Mutations in a minibinder designed against a Knr4/Smi1-like domain-containing protein

Target, a Knr4/Smi1-like domain-containing protein: MQIVKQLVERHQANTRPADQASIQALEQKLPFPLSSEYQSFLSDFGVIVFGAYETYGLGVPEDHYLNVLNAYADLSRDSSYPANAVPLLEVGDGQYYLYDNKAQRIVLWAMPNGGIVRVLDEGLEAFLSQKIFGE

Starting minibinder, 89 residues: DKKRRKQMQKLKRKAKKYRKELKRQAKKNPEFEKPLSKLAKKLTELIDEMNSVVFGPSLSKKLLKKFKRDYKELKPEAEELLKIVKEAQ

A model of the two together, with the target as the first chain:
């Protein structure tokens, strides 16, 4: 996450790094393991807020709207919600970027019952750099 | 609170769209750079104010209404200035 760390510092983005206990609690409550890449995102940033963008994640209170478990619980009720995925960023109009922990890829997903609209080629760090910071 | 937070997120996206266009036109049109950049700065300040409350407790209806009002004041100024710039080209 070194490129994203530099961008967060340069742009003074708001973050709330999550502690290891909260990451472990999240993993225990999800029906799939978290990738080491996603765990690094949570420990380094928790959430990222910059400009018009705000990610889901940890480091916020359990009842906070950016808490990833809350968002997962809401969105995964849709039968088209893909396996192994956590919400990453809301686009609007029922569309969300999700992170697939098994494939280690970003997907664009649409509710209701829309399914995966697109699978992105870049990984998590490249996606965050390009989407949030324009790089 | 979740609904109000989503409304604020949508408002941020709308404000960013105008800010981006104002900055783009400021680069292309030196004679209008000052008014375009001044208005883009006001939109940046509005976005920053909204971001300052993302991690706070619940978002009050009063505060969301203030952000919506501030945007509604800036939007027609941006549209008018952009129209003037385009007509002068």
């Amino acid at each position: 996450m070194q490129i994203v760390k530099q961008l967060v510092e340069r742009h003074q983005a708001n973050t709330r790094p999550a502690d290891q206990a909260s990451i472990q609690a999240l993993e225990q409550k999800l029906p799939f393991p978290l990738s080491s890449e996603y765990q690094s995102f949570l420990s380094d940033f928790g959430v990222i807020v910059f400009g018009a963008y705000e990610t889901y994640g940890l480091g916020v209170p359990e009842d906070h709207y950016l808490n990833v478990l809350n968002a997962y619980a809401d969105l995964s009720r849709d039968s088209s919600y893909p396996a192994n995925a956590v919400p990453l960023l809301e686009v609007g109009d029922g569309q969300y970027y999700l992170y697939d922990n098994k494939a280690q890829r970003i997907v664009l997903w649409a509710m209701p019952n829309g399914g995966i609209v697109r699978v992105l080629d870049e990984g998590l760090e490249a996606f965050l750099s390009q989407k949030i910071f324009g790089e | 609170d979740k609904k109000r937070r989503k409304q604020m997120q949508k408002l941020k996206r709308k404000a960013k769209k105008y800010r981006k266009e104002l900055k783009r036109q400021a680069k292309k049109n030196p004679e209008f750079e000052k008014p375009l950049s001044k208005l883009a700065k006001k939109l940046t300040e509005l976005i920053d104010e909204m971001n300052s409350v993302v991690f706070g407790p619940s978002l009050s209806k009063k505060l969301l209404k203030k952000f919506k009002r501030d945007y509604k004041e800036l939007k027609p100024e941006a549209e008018e200035l952009l129209k003037i710039v385009k007509e002068a080209q």

The site consists mostly of target loops. Binder helix 1 lays polar and basic side chains against target A52, Y53, E54, Y65, D74 and Y96. Helix 2 meets target V49, G51 and H64, and binder F55, in the following loop, rests among target N14, R16, V47, V49 and V60.

All structures and binding effects here come from computation, not experiment. Each variant is built on and compared with the baseline, the best design so far. Residues belong to the binder unless marked as the target's.

K6R changes a helix 1 lysine that hydrogen-bonds to target Y96. Predicted binding is essentially unchanged, and K6 stays. Arginine keeps that bond and adds a salt bridge to target E90, apparently with little net benefit.

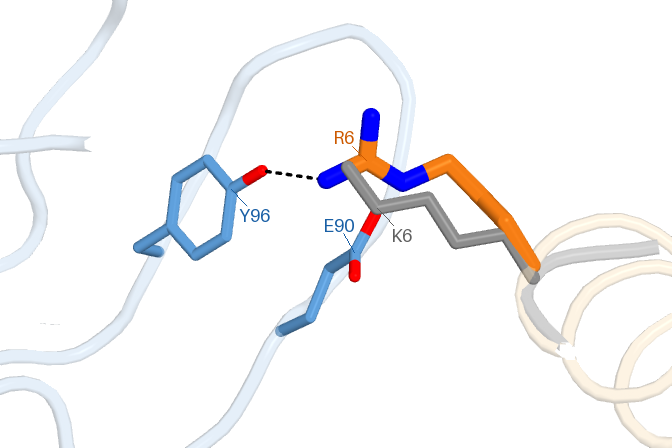
K6R beside target E90 and Y96, with the old side chain gray, the new one orange and target residues blue. Each close-up shows one of several predicted models, with close polar atoms joined by dashes; the discussion ignores those that don't recur across predictions.

R5I, D48E and E77Q alter helices 1, 2 and 3, respectively. R5 lies against target Y65, while the others have no steady target partner. The variant outperforms the start in silico and becomes the baseline. The binder shifts, with I5 against target H64 and Y65, E48 against target G51, and K2 trading target D74 for D63. Isoleucine may suit those rings, but no mutation can be credited individually.

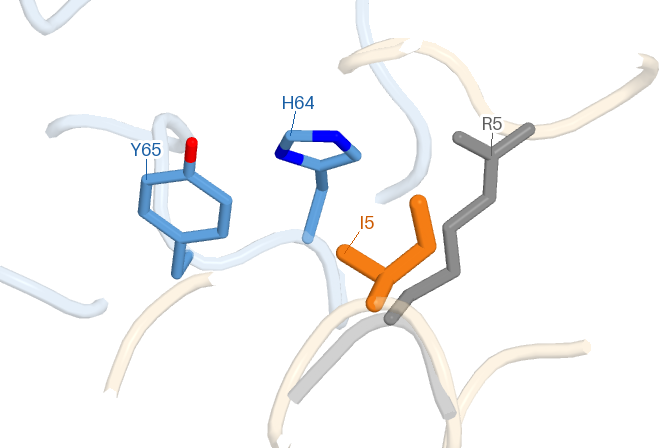
R5I near target H64 and Y65, with the old binder superimposed on the new pose.

Q9R replaces a helix 1 glutamine now resting on target Y65. It is predicted to weaken binding greatly and is dropped. Although R9 forms salt bridges with target E54 and E90, the binder moves, separating K2 from target D63 and I5 from target H64. That rearrangement may cost more than the charge pairing returns.

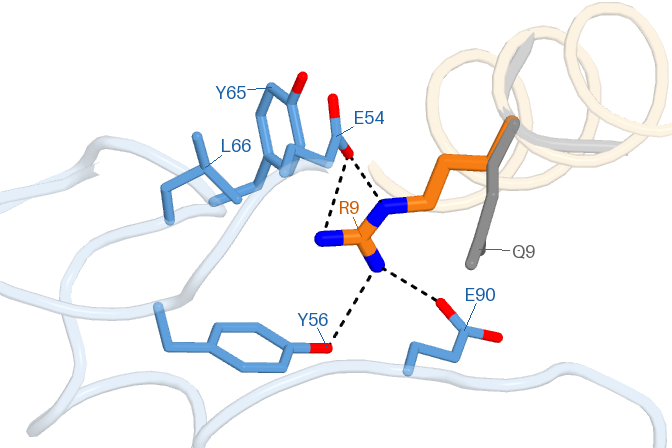
Q9R among target E54, Y56, Y65 and E90, with the old binder overlaid on the new pose.

N51S shortens a helix 2 residue that touches target V49 and hydrogen-bonds to the backbone of target G51. The change is computed to be unfavorable, so N51 remains. Serine bonds to target E54 instead, suggesting that asparagine's reach is needed for the original contacts.

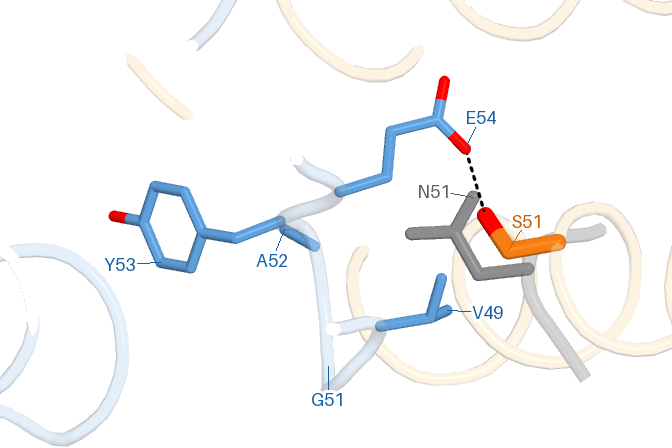
N51S with target V49, G51 and E54.

K2A, Q9F and E48D together alter a salt bridge to target D63 and contacts with target Y65 and G51, respectively. This variant underperforms in silico and is set aside. F9 still meets target Y65, but A2 and D48 only graze their partners, and F55 leaves target V49. These losses may contribute, though the mutations' effects cannot be separated.

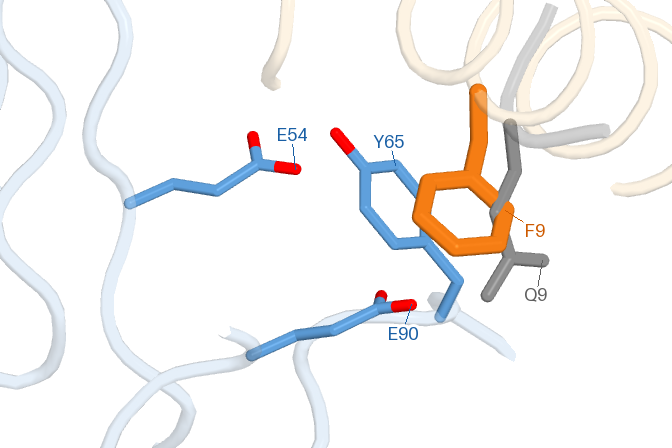
Q9F with target E54, Y65 and E90.

K12N replaces a helix 1 lysine that forms a salt bridge with target E54 and a hydrogen bond with target Y65. It is predicted to diminish binding sharply and is rejected. No reliable bound arrangement emerges, plausibly because the short, neutral asparagine cannot replace the charge pairing.

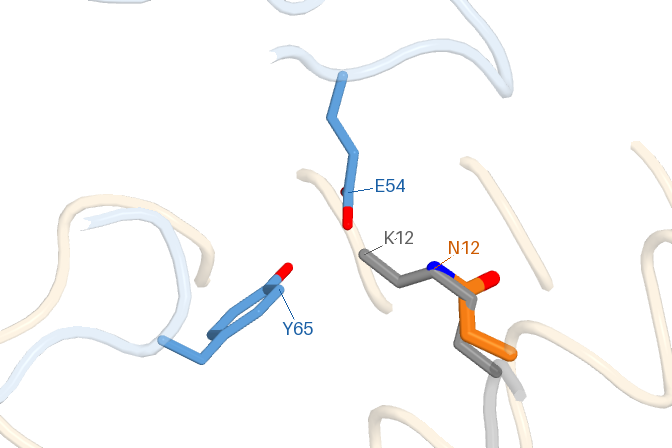
K12N beside target E54 and Y65.

M8R changes a helix 1 methionine with no persistent target contact. It is predicted to strengthen binding and joins the baseline. R8 forms a salt bridge with target E54 and hydrogen-bonds to target Y65. The pose shifts, pairing K6 with target E90 while K2 leaves target D63. Additional positive charge beside the acidic target E54 probably helps.

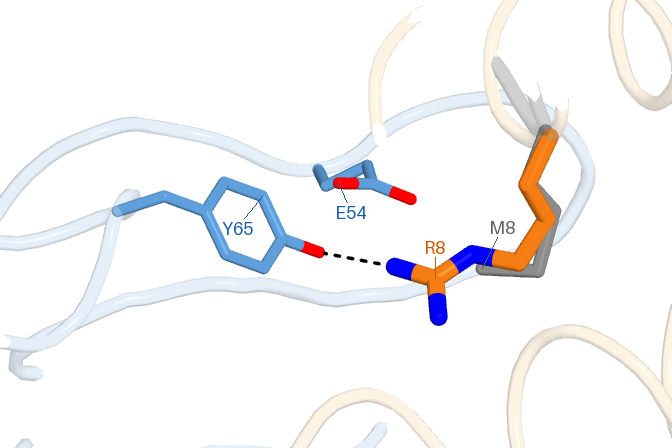
M8R near target E54 and Y65, with the old binder superimposed on the new pose.

Q9R is tested on this baseline, where Q9 touches and hydrogen-bonds to target E54. The computed effect is neutral, and Q9 stays. R9 forms salt bridges with target E54 and E90, but K6 loses its own to target E90, so the exchange may cancel out. The contrast with the earlier Q9R variant suggests that this mutation's effect depends on its neighbors and the pose.

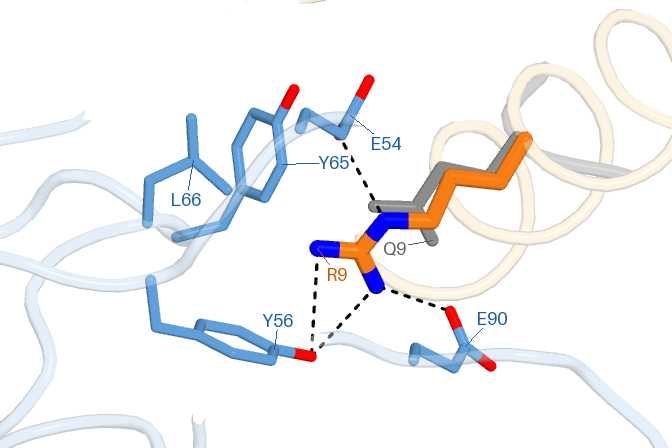
Q9R with target E54, Y56, Y65 and E90.

Another variant combines Q9R with K3R and L22S, all in helix 1. Of the old residues, only Q9 steadily engages the target, at its E54. The combination performs about like the baseline in silico and is not kept. R9 again takes target E90 from K6, while R3 and S22 remain out of contact, consistent with their adding little.

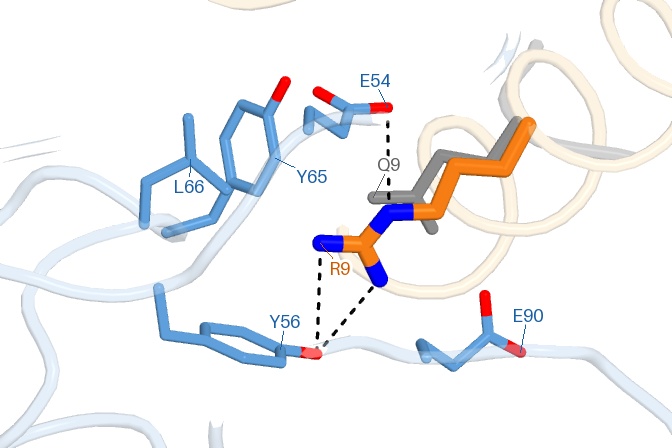
Q9R amid target E54, Y56, Y65, L66 and E90.

V54K replaces a helix 2 valine that nestles against target V49 and hydrogen-bonds through its backbone to target H64. The mutation is computed to be highly unfavorable and is discarded. The binder cannot be placed with confidence, perhaps because a long, charged side chain fits poorly against this nonpolar spot.

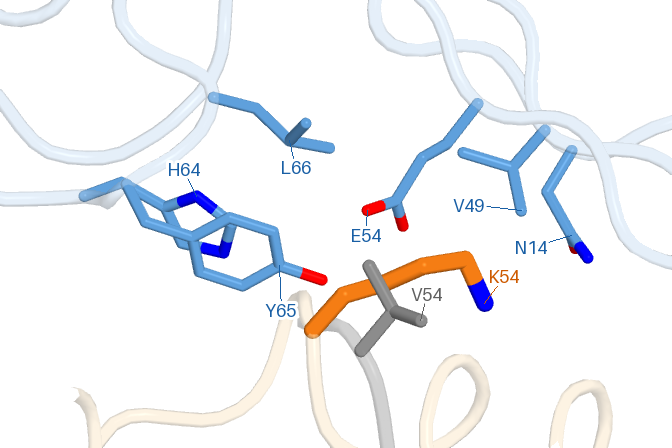
V54K near target V49, H64 and Y65.

K16R, V54A and F55I are made together. K16 in helix 1 contacts target A52 and Y53, V54 meets target V49 and H64, and F55 spans the patch that includes target V47 and V60. The set is predicted to weaken binding and is not adopted. R16 loses a hydrogen bond to target Y53, A54 loses target V49, and I55 loses target V60 despite gaining other contacts. Smaller nonpolar side chains may fill the site less well, although K16R could also contribute.

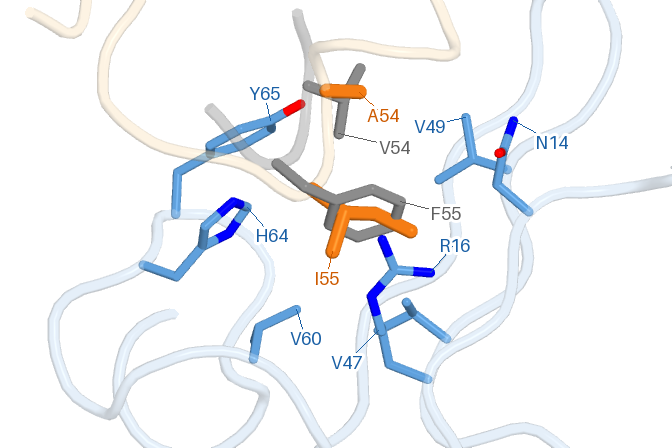
F55I and V54A among target N14, R16, V47, V49, V60 and H64.

E45K reverses a helix 2 charge that has no steady target partner. Predicted binding holds level, and E45 is retained. Lysine likewise finds no partner, which probably explains the indifference.

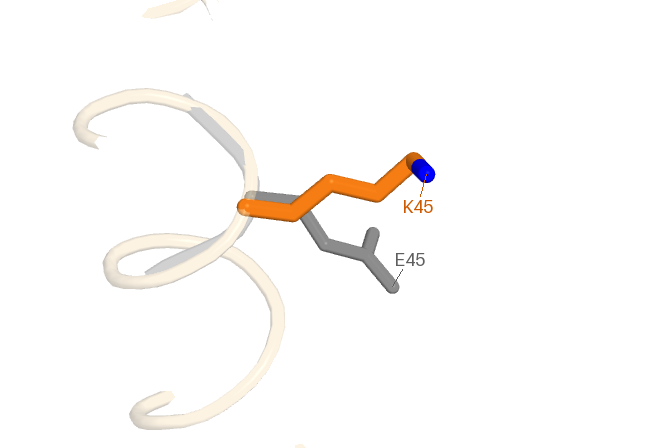
E45K, with no target residue close enough to draw.

S37L replaces a helix 2 serine that also sits outside the interface. The variant roughly matches the baseline in silico and is not carried forward. Leucine's added bulk appears to lie too far from the target to matter.

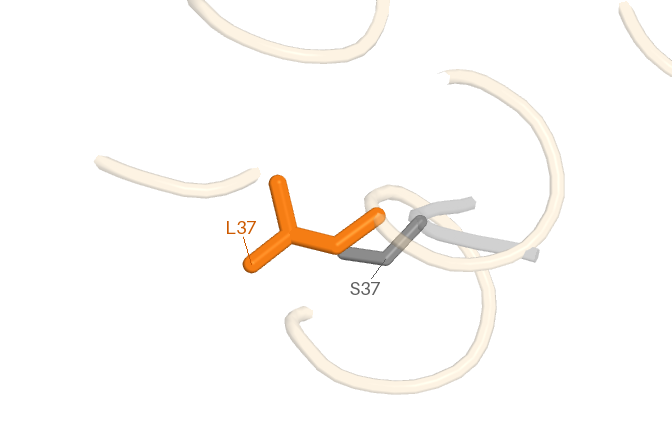
S37L, with no target residue near enough to appear.

N51Y puts an aromatic ring in place of the asparagine that contacts target V49 and the target G51 backbone. A large loss of binding is predicted, and N51 stays. No dependable pose is found. Tyrosine may be too bulky here, and together with N51S this suggests a need for asparagine's particular size and hydrogen bonding.

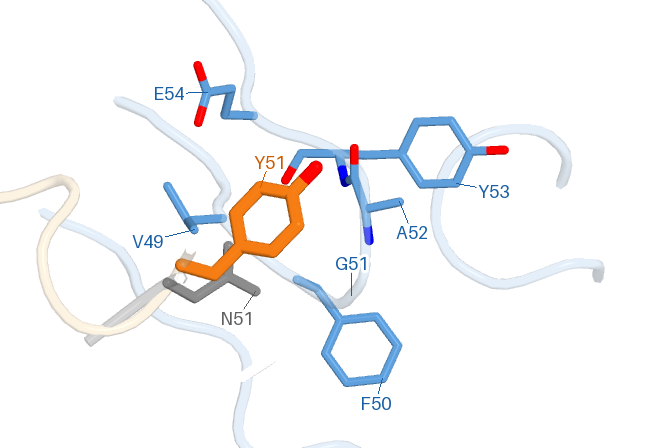
N51Y beside target V49, F50, G51 and A52.

I5Y, K12W and K16V change helix 1, where I5 touches target Y65, K12 pairs with target E54, and K16 hydrogen-bonds to target Y53. The variant underperforms by a wide margin in silico and is dropped. All the new side chains touch the target, but the lysines' salt bridge and hydrogen bond vanish, as does the pairing of K6 with target E90. Nonpolar contact seems a poor substitute, though no single mutation is isolated.

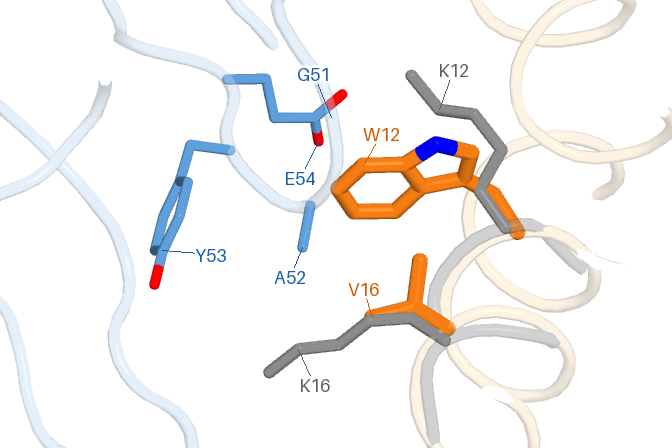
K12W and K16V near target A52, Y53 and E54, with the old binder overlaid on the new pose.

V54H introduces histidine where valine meets target V49 and H64. It is predicted to diminish binding severely, so V54 remains. As with lysine, no trustworthy complex results, suggesting that this position tolerates larger, more polar side chains poorly.

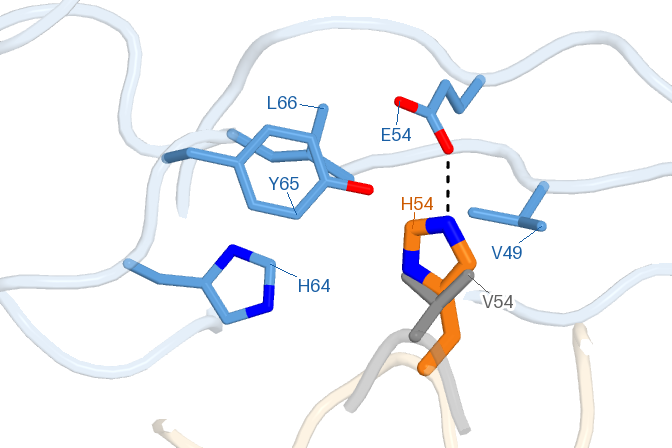
V54H with target V49, H64 and Y65.

I5F, R8M and K86E alter, respectively, a contact with target Y65, polar links to target E54 and Y65, and a helix 3 position without steady contact. The combination is computed to be strongly unfavorable and is rejected. F5 still lies against target Y65, whereas neither M8 nor E86 engages the target. Losing R8 is a likely cause, given the earlier effect of M8R alone, but the other mutations may share responsibility.

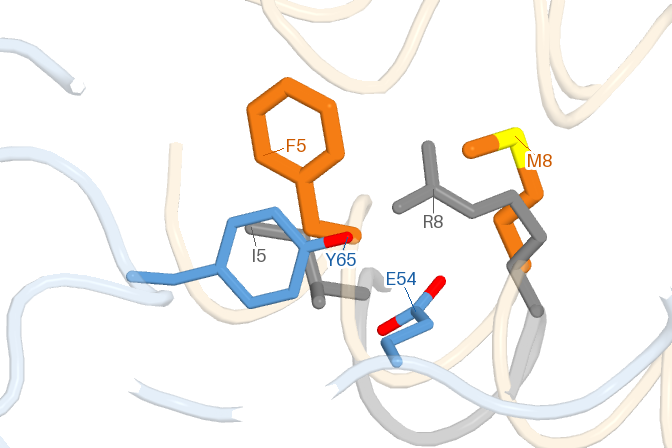
I5F and R8M beside target E54 and Y65.

The best design overall carries R5I, M8R, D48E and E77Q. It far outperforms the start in silico, and its interface is predicted with confidence.

Final sequence: DKKRIKQRQKLKRKAKKYRKELKRQAKKNPEFEKPLSKLAKKLTELIEEMNSVVFGPSLSKKLLKKFKRDYKELKPQAEELLKIVKEAQ

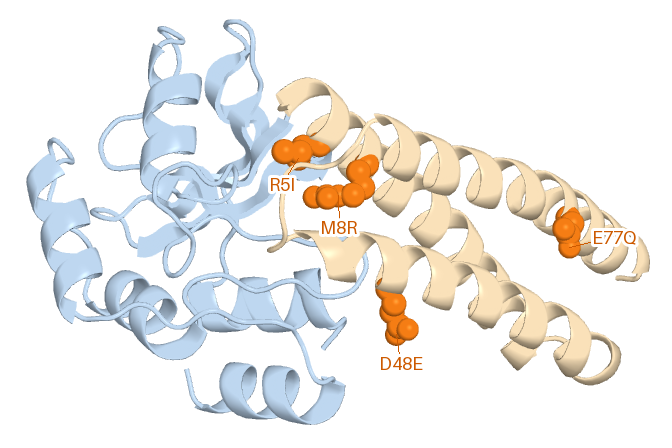
The final complex, with the target pale blue, the binder pale orange and side chains that differ from the start as orange spheres.

The predictions favor long, basic side chains at binder positions 8 and 12, both paired with target E54, with Q9 hydrogen-bonding alongside. Along the same helix, I5 covers target Y65, K16 bonds to target Y53, and K2 and K6 pair with target D74 and E90, although their individual contributions are less certain. On helix 2, the predictions favor asparagine at 51 for the target G51 backbone and a compact, nonpolar valine at 54 against target V49. The aromatic F55 probably suits the neighboring patch, though it is never mutated alone.

Changes to avoid, by these predictions, are removing the charge at 8 or 12, placing a much smaller or larger residue at 51, and putting a large polar one at 54. Arginine at 6 or 9 brings no computed gain despite new salt bridges, and at 9 it can be very costly. The mutations tried outside the interface at 3, 22, 37 and 45 appear to matter little.